# Shaping a minibinder against tuliposide A-converting enzyme 2

This site on tuliposide A-converting enzyme 2 from Cyperoideae poses a mixed chemical problem. A binder must satisfy the backbone hydrogen bonds of a β-strand edge, cover a patch of leucine, valine and isoleucine, and accommodate the charged side chains around it. All structures and effects of sequence changes here are computed predictions, not measurements.

The target sequence, possibly a single domain of the enzyme: MDTDKEIQFEFYPTITVYKSGRIERFSRQTVPASVNPATGVTSKDVVIYSSTGLWVRLYLPKLTNPSEHKLSVVVYYHGGAFMIGSAADSLNHNYLNRLVADANIIAVSVDYRLAPEYPLPIGYDDSMAAF

The starting 70-residue binder: SLVVALVEMLAAFLEDNEKLYPVIIVYPDGDIDVYITPTDDFDEYIPDDDVTVTVFELENGSKIVVIEYN

Computed backbone of the complex, before any changes:
């Protein structure tokens, strides 16, 4: 039997795990960190724990000089049930650029590690470590 | 840590830009507020409570101040 074609576990269309250990995931479009030209919001990817490679995408609103600015910090966890997605997903990136510009906050989008390569509670631990 | 990541991002942003003086306040519950000011006067942000104050000076004269509740 070809174990690379025989399904061990499937949550269609999110993830399929084959008996060979091969994993197929629903692929979301990703985009790089950038300065958003419409809003001036700056995003940057930063590794916050080198031992695990845990990283975040930080979003900083356009800073102006006229007076004191208060910026609350909001931590954001992408959807995907700890099995798909990343901090770089285009839908989350577009949302956070808008949120940061409109609310004048700093956002921290956490790239937590995914099951099944990293079984739970690893993704929970990553989420807590970012907080 | 998140605080270190914030300091690194703000430092990179400020390095070749405006002289600004961010004050990062880390509360006992883990909440973080960031104040961006044009003046180098962070004394007004220091509470009466027991806190640790760390000052990061940048090459362009900007400062980043972290105030952490103990």
């Amino acid at each position: 039997m070809d174990t690379d074609k025989e399904i061990q576990f499937e949550f269609y269309p999110t993830i399929t795990v084959y008996k060979s250990g091969r994993i197929e995931r629903f692929s979301r479009q990703t985009v790089p960190a950038s300065v958003n030209p419409a809003t001036g919001v700056t995003s940057k990817d930063v590794v916050i724990y080198s031992s695990t490679g845990l990283w975040v995408r930080l979003y900083l609103p356009k800073l102006t000089n006229p007076s004191e600015h208060k910026l609350s910090v909001v931590v954001y966890y992408h959807g995907g049930a700890f099995m798909i997605g990343s901090a770089a997903d285009s839908l989350n990136h577009n949302y956070l650029n808008r949120l940061v510009a409109d609310a004048n906050i700093i956002a921290v989008s956490v790239d937590y590690r995914l099951a099944p390569e990293y079984p739970l509670p690893i993704g929970y631990d990553d989420s807590m470590a970012a907080f | 840590s998140l605080v270190v990541a914030l300091v690194e991002m703000l430092a990179a942003f400020l390095e070749d830009n405006e002289k600004l003086y961010p004050v990062i306040i880390v509360y006992p519950d883990g909440d973080i507020d960031v104040y961006i000011t044009p003046t180098d006067d962070f004394d007004e942000y220091i509470p009466d409570d027991d806190v640790t104050v760390t000052v990061f000076e940048l090459e362009n004269g900007s400062k980043i101040v972290v105030i952490e509740y103990n």

The binder's first helix lies across target V46, L58, L60, L63, I106 and V108. Its second strand pairs with the target backbone at H69, L71 and V73. Each step is compared with the template, the best design so far.

## Step 1: L6I and Y35A

Were the binder to take on L6I and Y35A, the predicted result would be essentially no change in binding. Helix position 6 trades target I106 for V73. On the second strand, alanine only grazes target E68 and K70, where tyrosine rested against both, and binder D33 loses its salt bridge to target K70. The aromatic ring seems dispensable in this combination. The template stays.

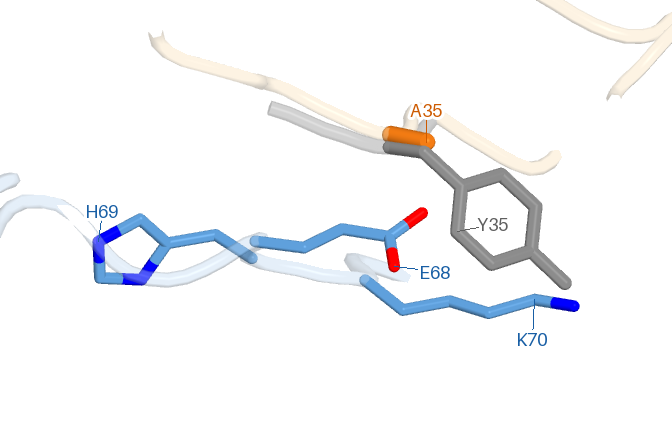
Y35A beside target E68, H69 and K70, with the old side chain gray, the new one orange and target residues blue. Only one of the repeated predictions is pictured each time, with dashes for its possible hydrogen bonds; some don't hold up in repeat predictions, and the text doesn't count them.

## Step 2: F13Y and L20Q

Think of F13Y with L20Q as a predicted upgrade to binding. Tyrosine keeps the helix against target L60 and L63 and adds a hydrogen bond to the L63 backbone. Loop position 20 only brushes target L63 with either side chain. The new bond is a plausible cause, though the changes arrive together and binder I32 loses its backbone bond to target V73. Both changes enter the template.

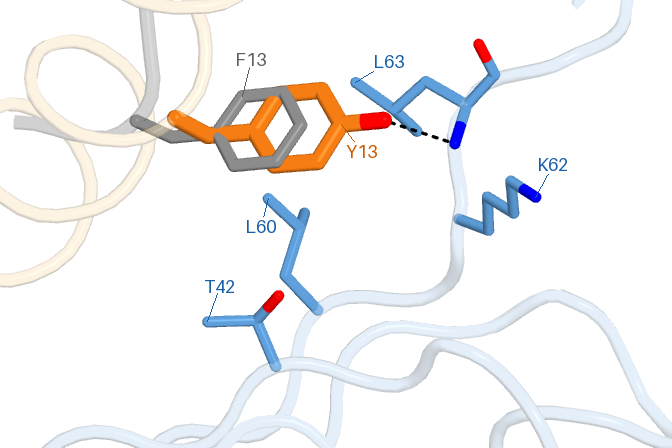
F13Y with target T42, L60, K62 and L63.

## Step 3: A12D

For binding to the target, A12D is predicted to be beneficial. The helix alanine has no steady partner, whereas aspartate forms a salt bridge with target K44. That charge pairing apparently outweighs the contacts binder L6 and M9 give up. D12 joins the template.

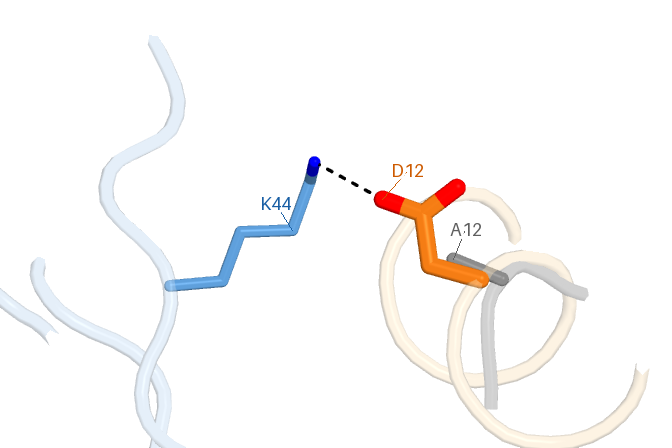
A12D with target K44.

## Step 4: D12I, I36L and P38W

The D12I, I36L, P38W variant loses a great deal of predicted affinity. Isoleucine leans on target K44 but cannot pair with its charge. Leucine at strand position 36 keeps the backbone bond to target H69 with less side-chain contact, and the loop tryptophan meets target P66 instead of E68. The broken salt bridge probably contributes, but the blame cannot be divided. The template is unchanged.

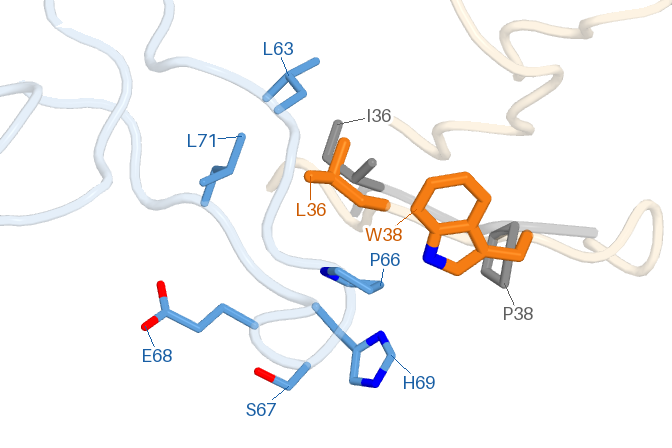
I36L and P38W among target L63, P66, S67, E68, H69 and L71.

## Step 5: V34Y

V34Y is worth a look, because it severely impairs predicted binding. Valine sits in the middle of the paired strand, bonded to the backbone of target L71 with its side chain against target I106. With tyrosine, the binder has no reliable modelled placement. The ring is probably too large for this space, and the template keeps valine.

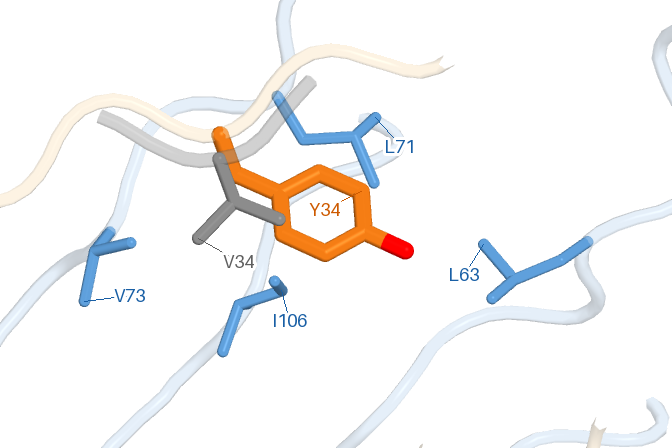
V34Y among target L63, L71, V73 and I106.

## Step 6: D12A, Q20E and T37D

Against the template, the predicted binding outcome for D12A, Q20E and T37D is a loss. Alanine gives up the salt bridge to target K44, binder E20 remains marginal to target L63, and binder D37 brings a negative charge near target E68. Lost attraction and new repulsion could both contribute. None is kept.

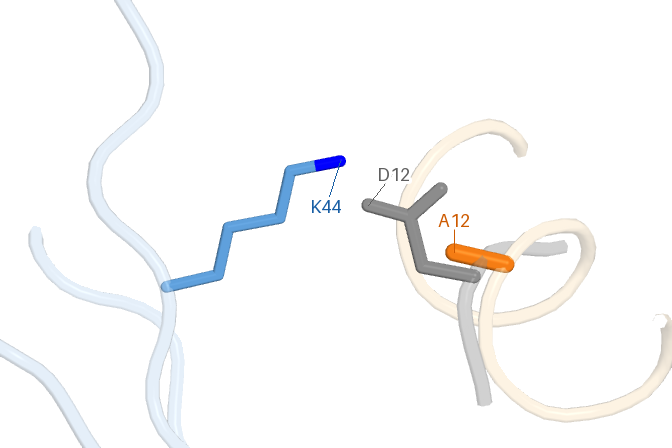
D12A with target K44.

## Step 7: Y13F

Were the binder to take on Y13F, the expected result would be weaker binding. The ring still covers target L60 and L63, but the hydrogen bond to the L63 backbone disappears. Since only a hydroxyl is removed, this supports a role for tyrosine in step 2. Y13 stays.

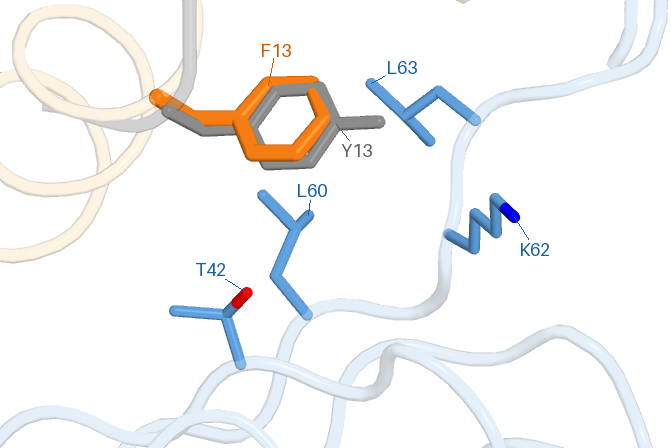
Y13F with target T42, L60, K62 and L63.

## Step 8: P22A, P38E and F56Y

Think of P22A, P38E and F56Y together as a modelled upgrade to binding. Strand positions 22 and 56 have no steady target contact before or after, while loop position 38 shifts from target E68 to P66.

Elsewhere, binder I32 regains its backbone bond to target V73, D33 bonds to target S72, and M9 reaches target I106. Some contacts go, including the hydrogen bond from binder Y13. Better seating of the strand may explain the gain, but no single change can claim it. All three enter the template.

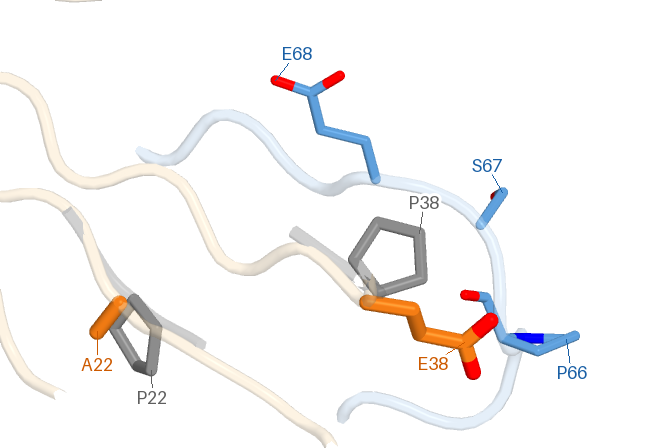
P38E and P22A, with target P66, S67 and E68.

## Step 9: L6Q and I36R

For binding, L6Q with I36R is predicted to be very harmful. In the template, binder L6 skims target L58, V73 and I106, while I36 lies against target L63 and H69. The variant finds no dependable docked position. Both changes put polar groups beside hydrophobic surface, so either may be responsible. Neither is kept.

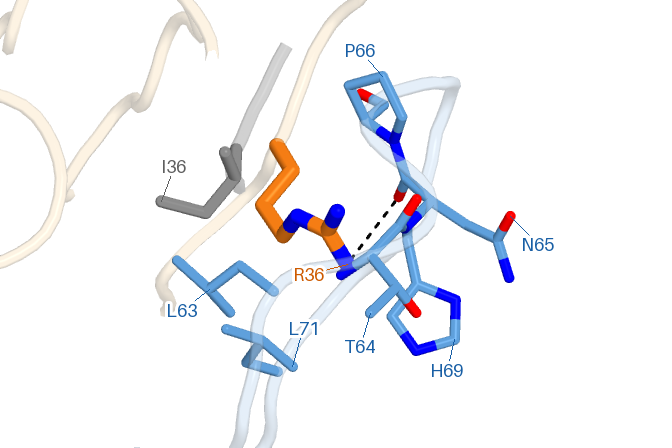
I36R among target L63, T64, N65, P66, H69 and L71.

## Step 10: I32L and V34Y

The I32L, V34Y variant loses predicted affinity heavily. The original strand residues contact target V73 and I106 respectively, but the altered binder cannot be placed with confidence. V34Y alone already does this, so we learn only that leucine does not rescue it. The template stands.

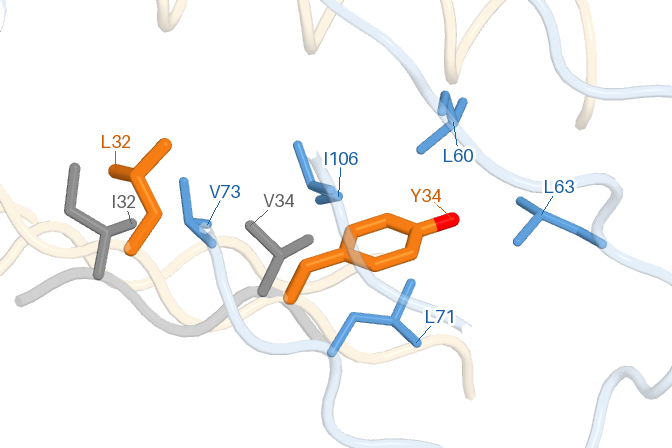
V34Y and I32L among target L60, L63, L71, V73 and I106.

## Step 11: E8M, Y35F and I36V

The combination E8M, Y35F and I36V is worth a look, because it hardly moves predicted binding. Methionine gives the helix firmer contact with target V46, and phenylalanine lies along target K70 as tyrosine does. Valine keeps target L63 and the backbone bond to H69, with less side-chain contact. These changes may be individually neutral or may cancel. The template stays.

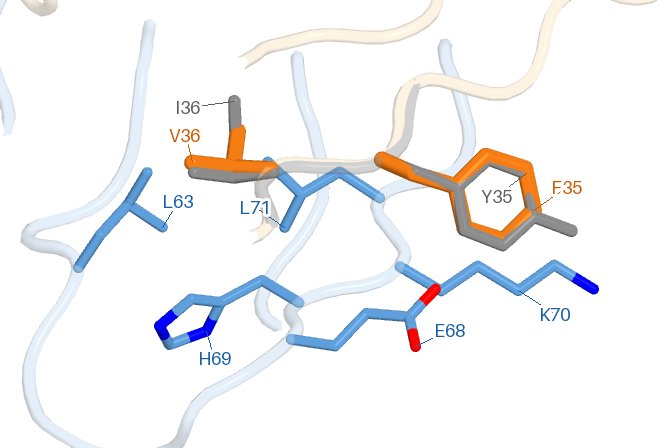
I36V and Y35F with target L63, E68, H69, K70 and L71.

## Step 12: V34Q, Y35L and Y45D

The computed binding outcome for V34Q, Y35L and Y45D, relative to the template, is a large loss. No trustworthy complex emerges, so the explanation rests on the old contacts. Glutamine replaces the valine facing target I106, leucine replaces the ring along target K70, and aspartate replaces a loop tyrosine that bonds to target E68. A buried amide or charge repulsion could each be costly. All three are dropped.

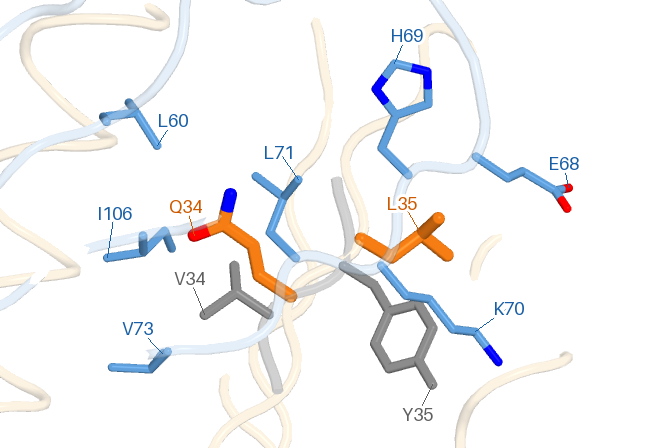
V34Q and Y35L with target L60, E68, H69, K70, L71, V73 and I106.

## Step 13: D33Q and I36K

Were the binder to take on D33Q and I36K, predicted binding would fall. Glutamine gains a bond to the backbone of target L71 but forfeits the salt bridge to target K70 and the bond to S72. Lysine preserves isoleucine's contacts, though it brings a charge near target L63. Either change could account for the decline, and the template holds.

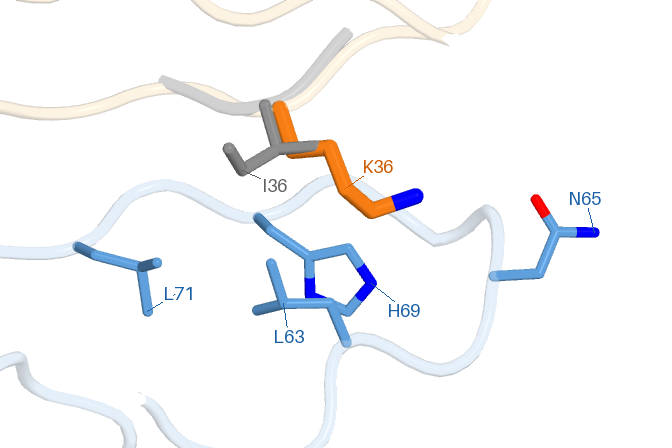
I36K with target L63, N65, H69 and L71.

## Step 14: A5V and V34A

Think of A5V with V34A as a large predicted downgrade to binding. The new helix valine extends its contact from target V46 to I48 and L58. The strand alanine keeps its backbone bond to target L71 but no longer reaches target I106, which binder M9 also loses. A cavity there is a reasonable suspect, although crowding at position 5 remains possible. Neither change is kept.

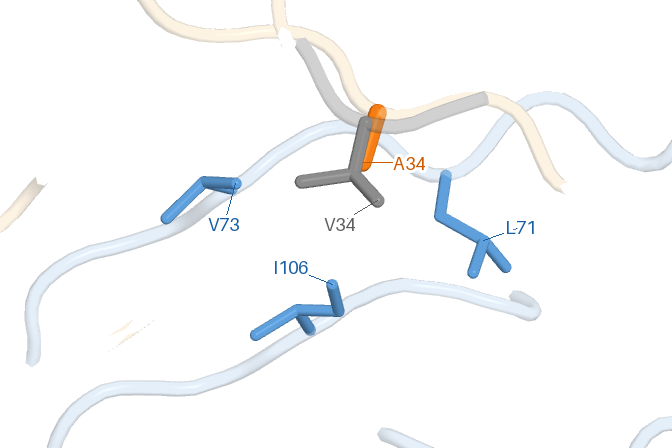
V34A with target L71, V73 and I106.

## Step 15: D12S

For binding, D12S is predicted to be harmful. Serine still hydrogen-bonds to target K44, but the salt bridge is gone. Together with step 3, this suggests that the negative charge itself matters. The template keeps D12.

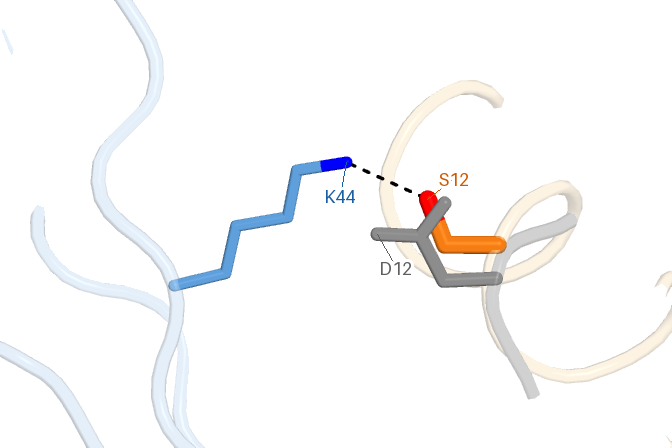
D12S with target K44.

## Step 16: D29N

The D29N variant roughly keeps its predicted affinity. This loop position has only glancing contact with target F131 as either acid or amide, so its charge probably matters little. The template stays.

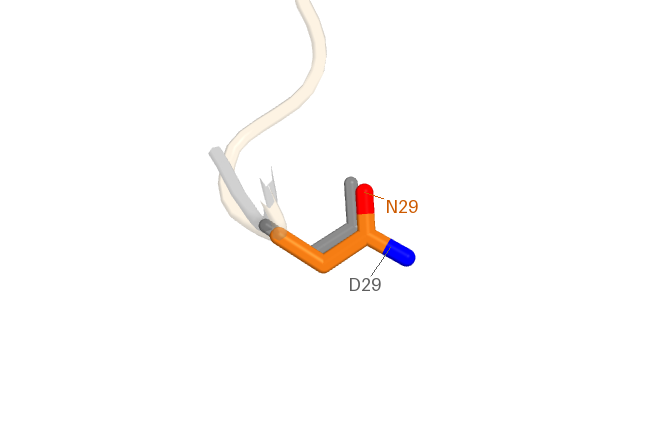
D29N, with no target residue close enough to be drawn.

## The final design

The best design comes from step 8 and carries A12D, F13Y, L20Q, P22A, P38E and F56Y. Its interface is modelled with confidence, and its predicted binding is far better than the starting binder's.

Its sequence: SLVVALVEMLADYLEDNEKQYAVIIVYPDGDIDVYITETDDFDEYIPDDDVTVTVYELENGSKIVVIEYN

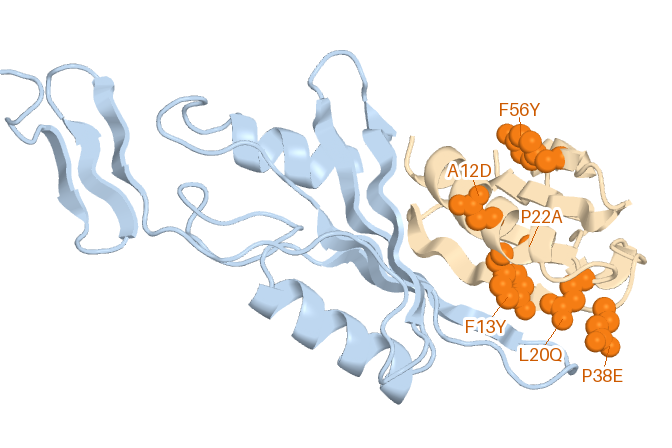
The whole final complex, with the target pale blue, the binder pale orange and side chains that differ from the start as orange spheres.

## What this target wants

The predictions favor a binder strand paired through positions 32, 34 and 36 with target V73, L71 and H69, carrying compact, branched hydrophobic side chains. Valine at 34 looks especially important. Tyrosine fails there alone, and the designs containing glutamine or alanine also fare badly, albeit alongside other changes. The best design also uses D33 against target K70 and S72, and Y45 against target E68, while position 35 appears more forgiving.

On the helix, binder L2, A5 and M9 cover the hydrophobic patch. The clearest preferences are aspartate at 12, opposite target K44, and tyrosine at 13, over target L60 and L63.

The predictions argue against bulk at 34 and against removing the charge at 12. More tentatively, since these changes never appear alone, they discourage a polar residue at 6, a basic one at 36, and acids at 37 or 45 near target E68.